# Side-chain replacements in a nanobody against an S23 ribosomal protein

The target is an S23 ribosomal protein from the PVC group of bacteria, and the sequence used here may be a single domain of it. The site is a helical surface built from two stretches of the chain, one near each end, and it mixes charged, polar and hydrophobic side chains.

Target sequence: MTQGYRQLEVWKQGKQIAVQIYRITNGPPWDRDWGLRDQVRRAAVSIPSNIGEGDARGSNRDSIRFFRIALGSLAELETQLEIAQEIGYLPPDQLRQLAVDLQLLGARLGALIRSRSDT

Starting nanobody: EVQLVESGGGLVQAGGSLRLFCAASGFTFSGYLIAWLRQAPGKRREWVALIDERDGPIYADSVKDRFTISRDNAKNTVSLQMNSLKPEDTAIYFCARQTNGLLTLWGQGTQVTVSS

Predicted structure:
């Protein structure tokens, strides 16, 4: 029953972005700033976690609530990555690649919310 | 070699139409999410449309109802039909393939210029 969300492309995409965030925040300079590293990782993991929880809910109204929480976490992650780039923790090229991936994730999540709203 | 090649760009008057093509070599589009993105001078690259095998196509609000993304697995191409073009649609258009949740393969882009 709870395994159905594993088939959602938006969940797969969110999970892979979270994995990439862990990879890019592993080591210097991130290991000198545990606060920002932990915030970025928490926001990244929250996205697929809330997608999975939303899909496991019994009604579209409940599902949409969690999908919107995932959208909020996506915006938080985008903000934190821009901060990271401006303080020199994240190369501009790497931010540009992540930004387009996050845009696509947001678009797919928005489409899922709209689909669930058309009851 | 694994490549994406865009074609079909050009100059068109406002209100006109263009059809862009994205051809793959070295792999088949089957099983991959393909996206069209664009970048206007001095602006950030933005997504325009995406398509995969499981879900229907998705469009940015700015192009919804004007653009149509299509996949032809037999020809191993993805296309973007652009109707009712506006000057603000002027950009370099790129197709890209998603691998493991990330856009990792990009074409070189094709210029679309919409004159008023």
């Amino acid at each position: 029953m709870t395994q159905g969300y594993r088939q959602l492309e938006v969940w797969k995409q969110g999970k892979q972005i979270a994995v990439q965030i862990y990879r890019i925040t592993n080591g210097p300079p991130w290991d000198r700033d545990w606060g920002l590293r932990d915030q970025v990782r928490r926001a990244a993991v929250s996205i697929p976690s809330n997608i999975g929880e939303g899909d496991a809910r019994g009604s579209n109204r409940d599902s949409i609530r969690f999908f919107r929480i995932a959208l909020g976490s996506l915006a938080e992650l985008e903000t934190q990555l821009e901060i990271a780039q401006e303080i020199g923790y994240l190369p501009p090229d790497q931010l540009r690649q992540l930004a387009v991936d996050l845009q696509l994730l947001g678009a797919r999540l928005g489409a899922l919310i709209r689909s669930r709203s058309d009851t | 070699e694994v490549q994406l090649v865009e074609s079909g760009g050009g100059l068109v008057q406002a209100g006109g139409s263009l059809r862009l093509f994205c051809a793959a070599s070295g792999f088949t589009f089957s099983g991959y999410l393909i996206a069209w993105l664009r970048q206007a001078p001095g602006k950030r690259r933005e997504w325009v449309a995406l398509i995969d095998e499981r879900d229907g196509p998705i469009y940015a609000d700015s192009v919804k109802d004007r653009f149509t993304i299509s996949r032809d697995n037999a020809k191993n191409t993805v296309s973007l039909q652009m109707n009712s073009l506006k000057p603000e649609d002027t950009a370099i258009y790129f197709c890209a393939r998603q691998t493991n949740g990330l856009l990792t393969l990009w074409g070189q882009g094709t210029q679309v210029t919409v004159s008023s």

Residues are numbered sequentially along each chain, with no antibody numbering scheme. Every structure and outcome here comes from computation, and none has been checked at the bench.

In the starting model, the nanobody uses both its framework and its three binding loops, CDR1 to CDR3. Framework residues L37 and W106 rest on target V100, while W47 lies against target Q103, L104 and A107. In CDR2, D52 and D55 form salt bridges with target R108. Each candidate makes one replacement in the baseline, the best design up to that point, and is compared with it.

## Candidate 1: L102N

The model suggests that L102N leaves affinity for the target lower than before. Binder L102, in CDR3, packs against target Q20 and D101. Asparagine keeps the contact with D101 and forms a hydrogen bond to Q20, but it offers much less nonpolar surface. The new bond probably fails to make up for leucine's packing, and the starting design remains the baseline.

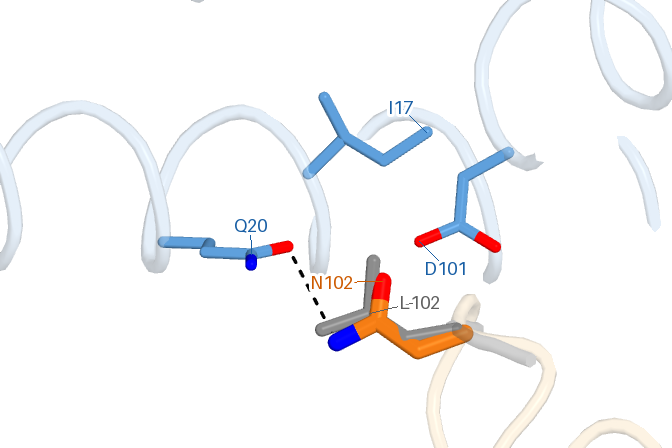
L102N beside target I17, Q20 and D101, with the old side chain in gray, the new one in orange and target residues in blue. Each close-up shows one of several predicted models, with close polar atoms joined by dashes; the discussion ignores those that don't recur across predictions.

## Candidate 2: R54D

R54D, when placed in the baseline, leaves predicted binding about where it was. Binder R54, in CDR2, makes a hydrogen bond to the backbone of target Q7. Aspartate gives that up and puts a negative charge near target E9. Elsewhere, binder L102 picks up target Q16, while binder Q98 loses its packing on target Q13. These changes may offset one another, or position 54 may matter little. The replacement is not kept.

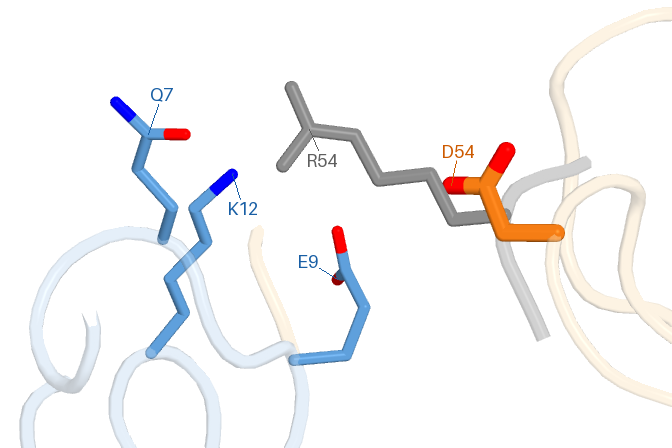
R54D with target Q7, E9 and K12.

## Candidate 3: L102Y

In silico, L102Y should lower affinity for the target sharply. Where binder L102 lay against target Q20 and D101, there are no dependable tyrosine contacts to examine, because the model cannot place this candidate with confidence. The ring may be too bulky for the space. Together with the asparagine result, this hints that the position suits a medium-sized hydrophobic side chain, and leucine stays.

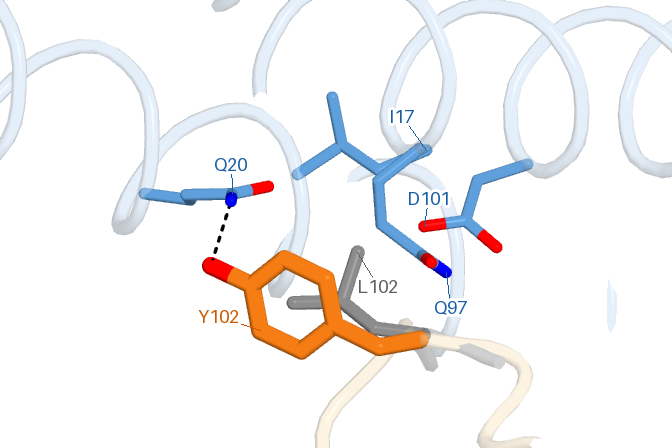
L102Y with target I17, Q20, Q97 and D101.

## Candidate 4: L103D

The model flags L103D as a possible gain in affinity. Binder L103, in CDR3, packs on target V100 and L104 and makes a backbone hydrogen bond to target D101. Aspartate makes no consistent contact with the target at all.

Its neighbors change too. Binder Q98 gains a hydrogen bond to target D101 and stops packing on target Q13, while binder L102 trades target D101 for Q16. Losing hydrophobic contacts would normally be costly, so the benefit plausibly comes from CDR3 settling into a different arrangement. L103D joins the baseline.

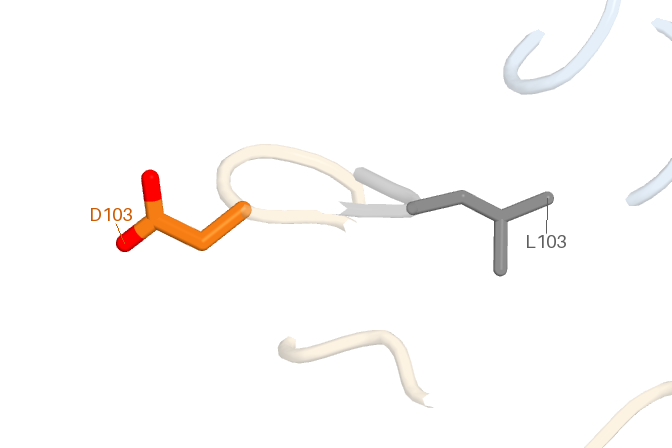
L103D, with the old binder laid onto the new pose and no target residue close enough to draw.

## Candidate 5: L50F

The model suggests that L50F leaves affinity far lower than before. In the current baseline, binder L50 in CDR2 packs on target R108. Phenylalanine reaches target L104 and A107 as well, which looks attractive on paper. A rigid ring can touch more residues and still fit badly, however, perhaps by crowding the surrounding interface. The baseline keeps leucine.

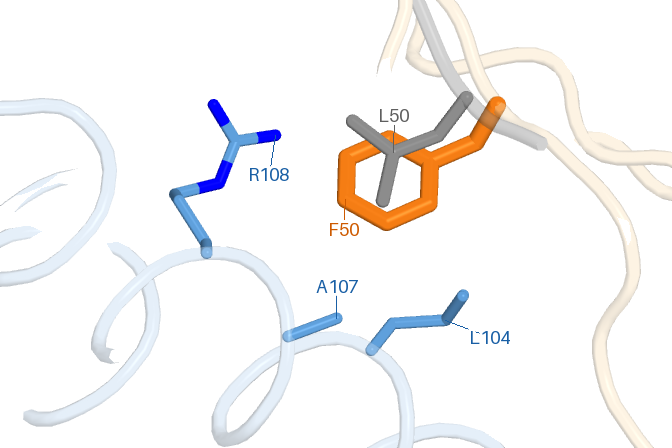
L50F with target L104, A107 and R108.

## Candidate 6: G101Y

G101Y, placed in the baseline, shifts predicted binding strongly in the unfavorable direction. Binder G101, in CDR3, only grazes target Q13, I17 and D101. Tyrosine merely brushes target Q16, although binder L102 regains its contact with target D101. A large ring with so little to pack against may disturb the loop for no return. It is set aside.

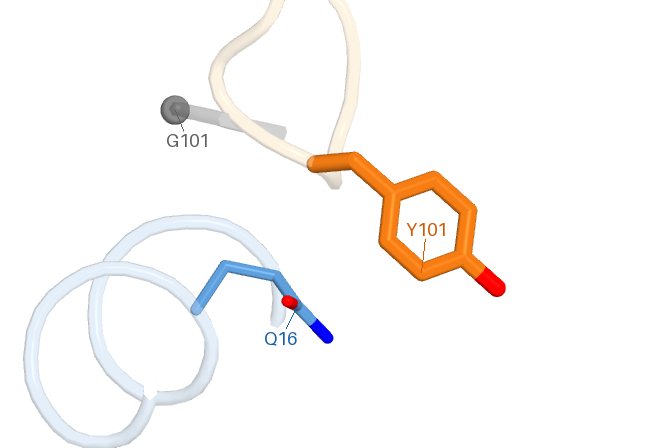
G101Y near target Q16, with the old binder laid onto the new pose.

## Candidate 7: L33Q

In silico, L33Q should reduce affinity for the target. Binder L33, in CDR1, rests against target R108, whose long side chain offers a nonpolar stem as well as a charged tip. Glutamine leaves that contact, forming hydrogen bonds to target E9 and Q13 and packing on E9. Such bonds compete with water and may be worth less than leucine's fit against the arginine. The baseline is unchanged.

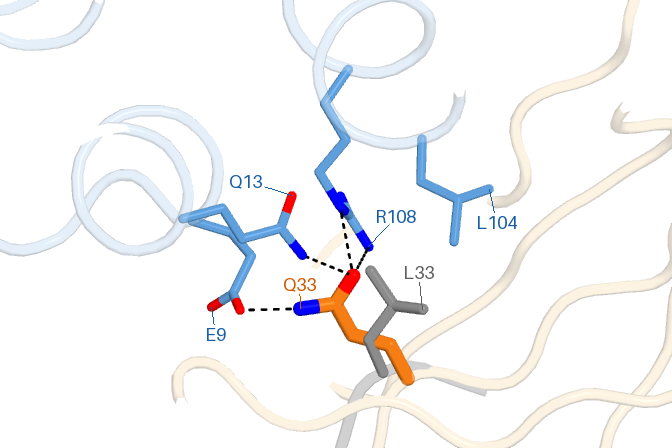
L33Q with target E9, Q13, L104 and R108.

## Candidate 8: D55N

D55N is flagged for a possible large loss of affinity. Binder D55, in CDR2, paired with target R108 in the starting design but has no stable target contact in the current baseline. With asparagine, the model finds no reliable way to dock the nanobody. Direct contacts do not explain this. The negative charge may help at a distance or support the loop's shape, and aspartate is retained.

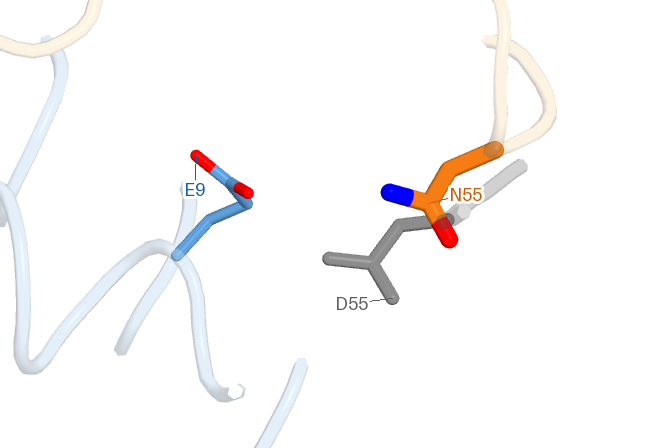
D55N with target E9.

## Candidate 9: G101L

The model suggests that G101L leaves affinity lower than the baseline's. Glycine's faint contacts with target Q13, I17 and D101 give way to a hydrogen bond between the binder's backbone and target Q16. The leucine side chain itself finds no packing partner. As with tyrosine, hydrophobic bulk seems to go unused here, and the candidate is dropped.

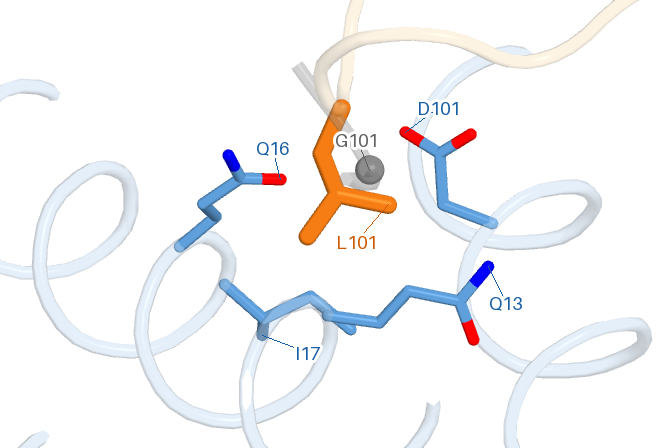
G101L with target Q13, Q16, I17 and D101.

## Candidate 10: L50N

Introduced into the baseline, L50N is predicted to weaken binding greatly. Binder L50 packs on target R108, whereas the asparagine version yields no trustworthy pose. With both a larger aromatic residue and a smaller polar one faring badly, this position appears to depend on leucine's size as well as its hydrophobicity. Leucine stays.

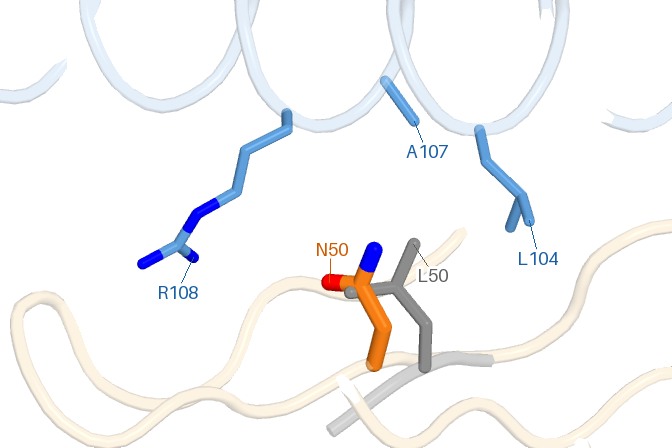
L50N with target L104, A107 and R108.

## Candidate 11: N100R

In silico, N100R should lower affinity by a wide margin. Binder N100, in CDR3, lies against target Q16, but arginine finds no lasting partner. Binder W47 also loses its packing on target L104, and binder L102 loses target Q20. The long, charged side chain seems to unsettle the interface well beyond its own position, so it is not carried forward.

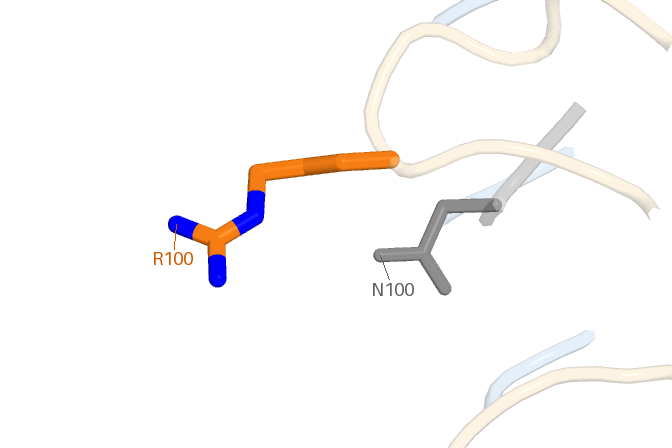
N100R, with the old binder laid onto the new pose and no target residue near enough to show.

## Candidate 12: L33M

The model flags a possible affinity loss for L33M. Methionine preserves binder L33's contact with target R108 and extends to target L104. Binder D55 recovers its salt bridge to target R108, but binder A35 loses its packing on target L104. Methionine may simply be taking over space that alanine used, while paying more to hold its flexible side chain still. The baseline stands.

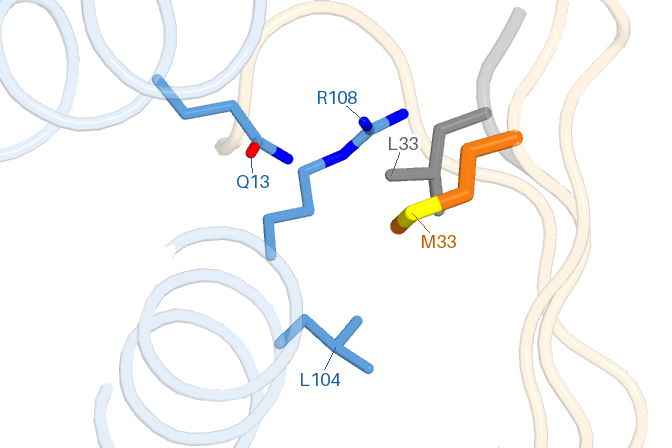
L33M with target Q13, L104 and R108.

## Candidate 13: L33I

The model suggests that L33I leaves affinity for the target reduced. Isoleucine packs on target R108 just as binder L33 does, so the contacts offer no explanation. It branches closer to the backbone, which could alter the fit. Leucine is kept, having outperformed glutamine, methionine and isoleucine here.

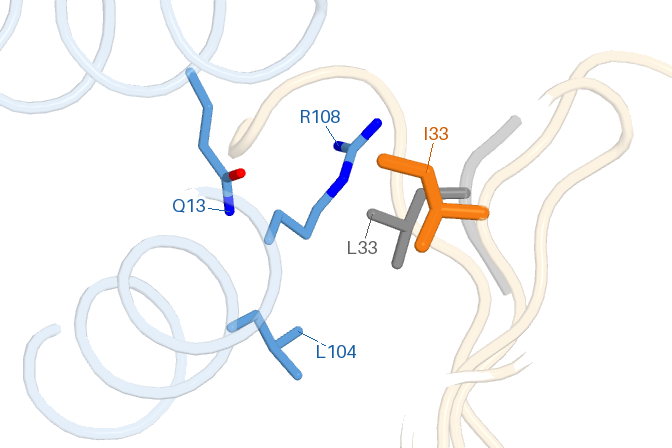
L33I with target Q13, L104 and R108.

## Candidate 14: Q98N

Q98N, when placed in the baseline, shifts modelled binding unfavorably. Binder Q98, in CDR3, forms hydrogen bonds to both target Q13 and D101 and packs on target L104. Asparagine keeps the D101 and L104 contacts but loses Q13. It carries the same amide on a chain one carbon shorter, probably too short to bridge both partners. Glutamine remains.

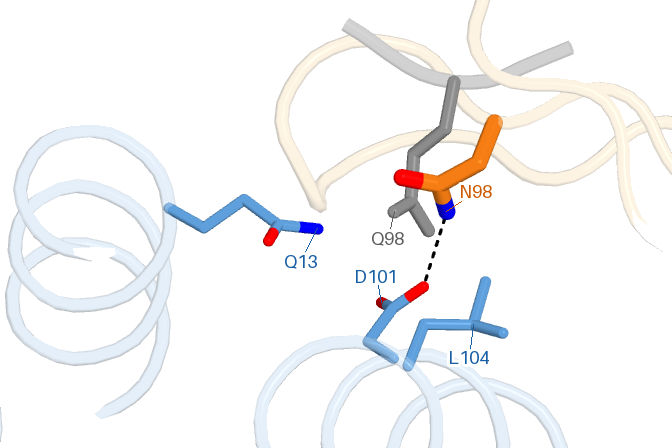
Q98N with target Q13, D101 and L104.

## Candidate 15: G101N

In silico, G101N should raise affinity for the target. Binder G101 skims target Q13, I17 and D101, and asparagine only skims target Q16. Binder L102 gains target D101 and loses Q20, while binder A35 loses target L104.

These contacts do not clearly account for the result, especially since tyrosine also brought binder L102 onto target D101. Asparagine is small and polar, and it tolerates many of the turn shapes that glycine adopts, so it may suit the loop better than tyrosine or leucine. G101N joins L103D in the baseline.

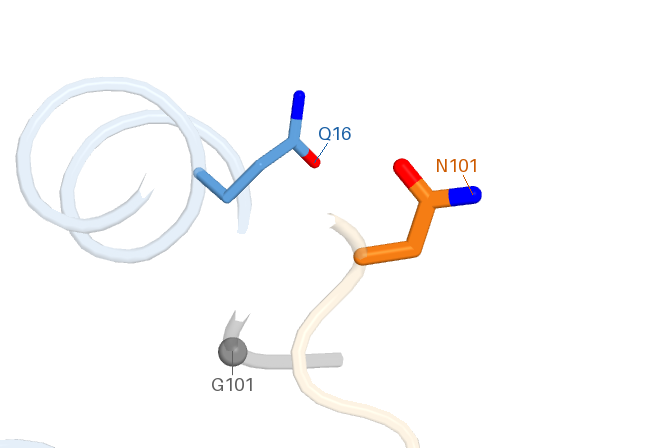
G101N near target Q16, with the old binder laid onto the new pose.

## Candidate 16: G56E

G56E is flagged as a possible affinity gain. Neither glycine nor glutamate at this CDR2 position holds a steady contact with the target. Binder A35 regains target L104, and binder E53 moves against target E9 despite their like charges. Meanwhile, binder L50 loses its packing on target R108, and binder D52 loses its salt bridge to the same residue.

That mixed exchange gives no clear reason for the improvement. Glutamate may reshape CDR2 or add negative charge in the general vicinity of target R108. The replacement is kept.

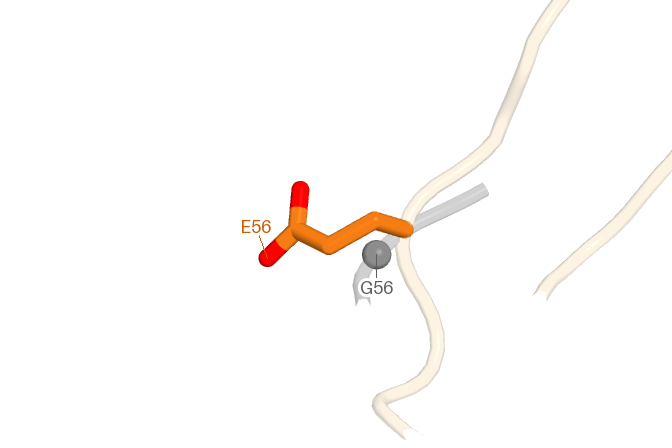
G56E, with no target residue close enough to draw.

## The resulting design

The best design overall carries G56E, G101N and L103D. Its predicted binding is far better than that of the starting nanobody, and the model is confident in its interface.

Final nanobody: EVQLVESGGGLVQAGGSLRLFCAASGFTFSGYLIAWLRQAPGKRREWVALIDERDEPIYADSVKDRFTISRDNAKNTVSLQMNSLKPEDTAIYFCARQTNNLDTLWGQGTQVTVSS

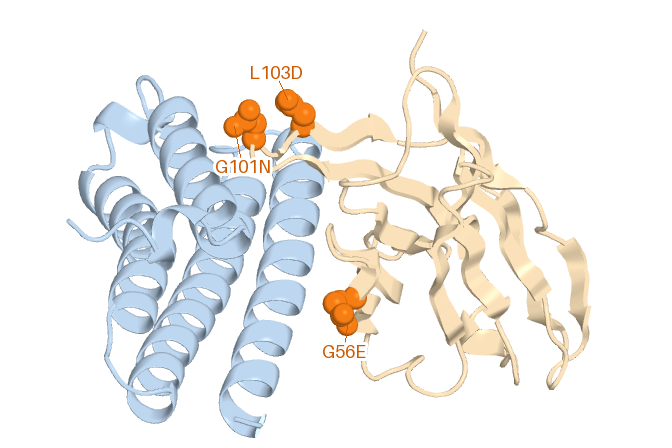
The whole final complex, with the target in pale blue, the binder in pale orange and the side chains that differ from the start as orange spheres.

## What this target wants from a binder

The predictions favor hydrophobic cover for the target helix that runs through V100, L104, A107 and A111. Binder A35, L37, W47, I58 and W106 provide it, while the backbones of binder R45 and W47 form hydrogen bonds to target Q103. Target R108 takes both nonpolar packing, from binder L33 and I58, and an acidic partner, binder E53 in the final model.

Next to that patch, the models favor polar groups with the right reach. Binder Q98 bridges target Q13 and D101, binder N100 bonds to target E9, and binder T104 and W106 bond to target Q97. Binder L102 adds a medium-sized hydrophobic contact across target Q13, Q16, I17 and D101.

Positions with little or no direct contact matter too. In the binder, the predictions favor acidic side chains at 55, 56 and 103 and asparagine at 101, probably through indirect effects. They favor keeping leucine at 33, 50 and 102, and they argue against aromatic rings at 50, 101 and 102, leucine at 101, arginine at 100 and a shorter amide at 98. An added hydrogen bond or a wider set of contacts is not, by itself, a reason to expect tighter binding to this surface.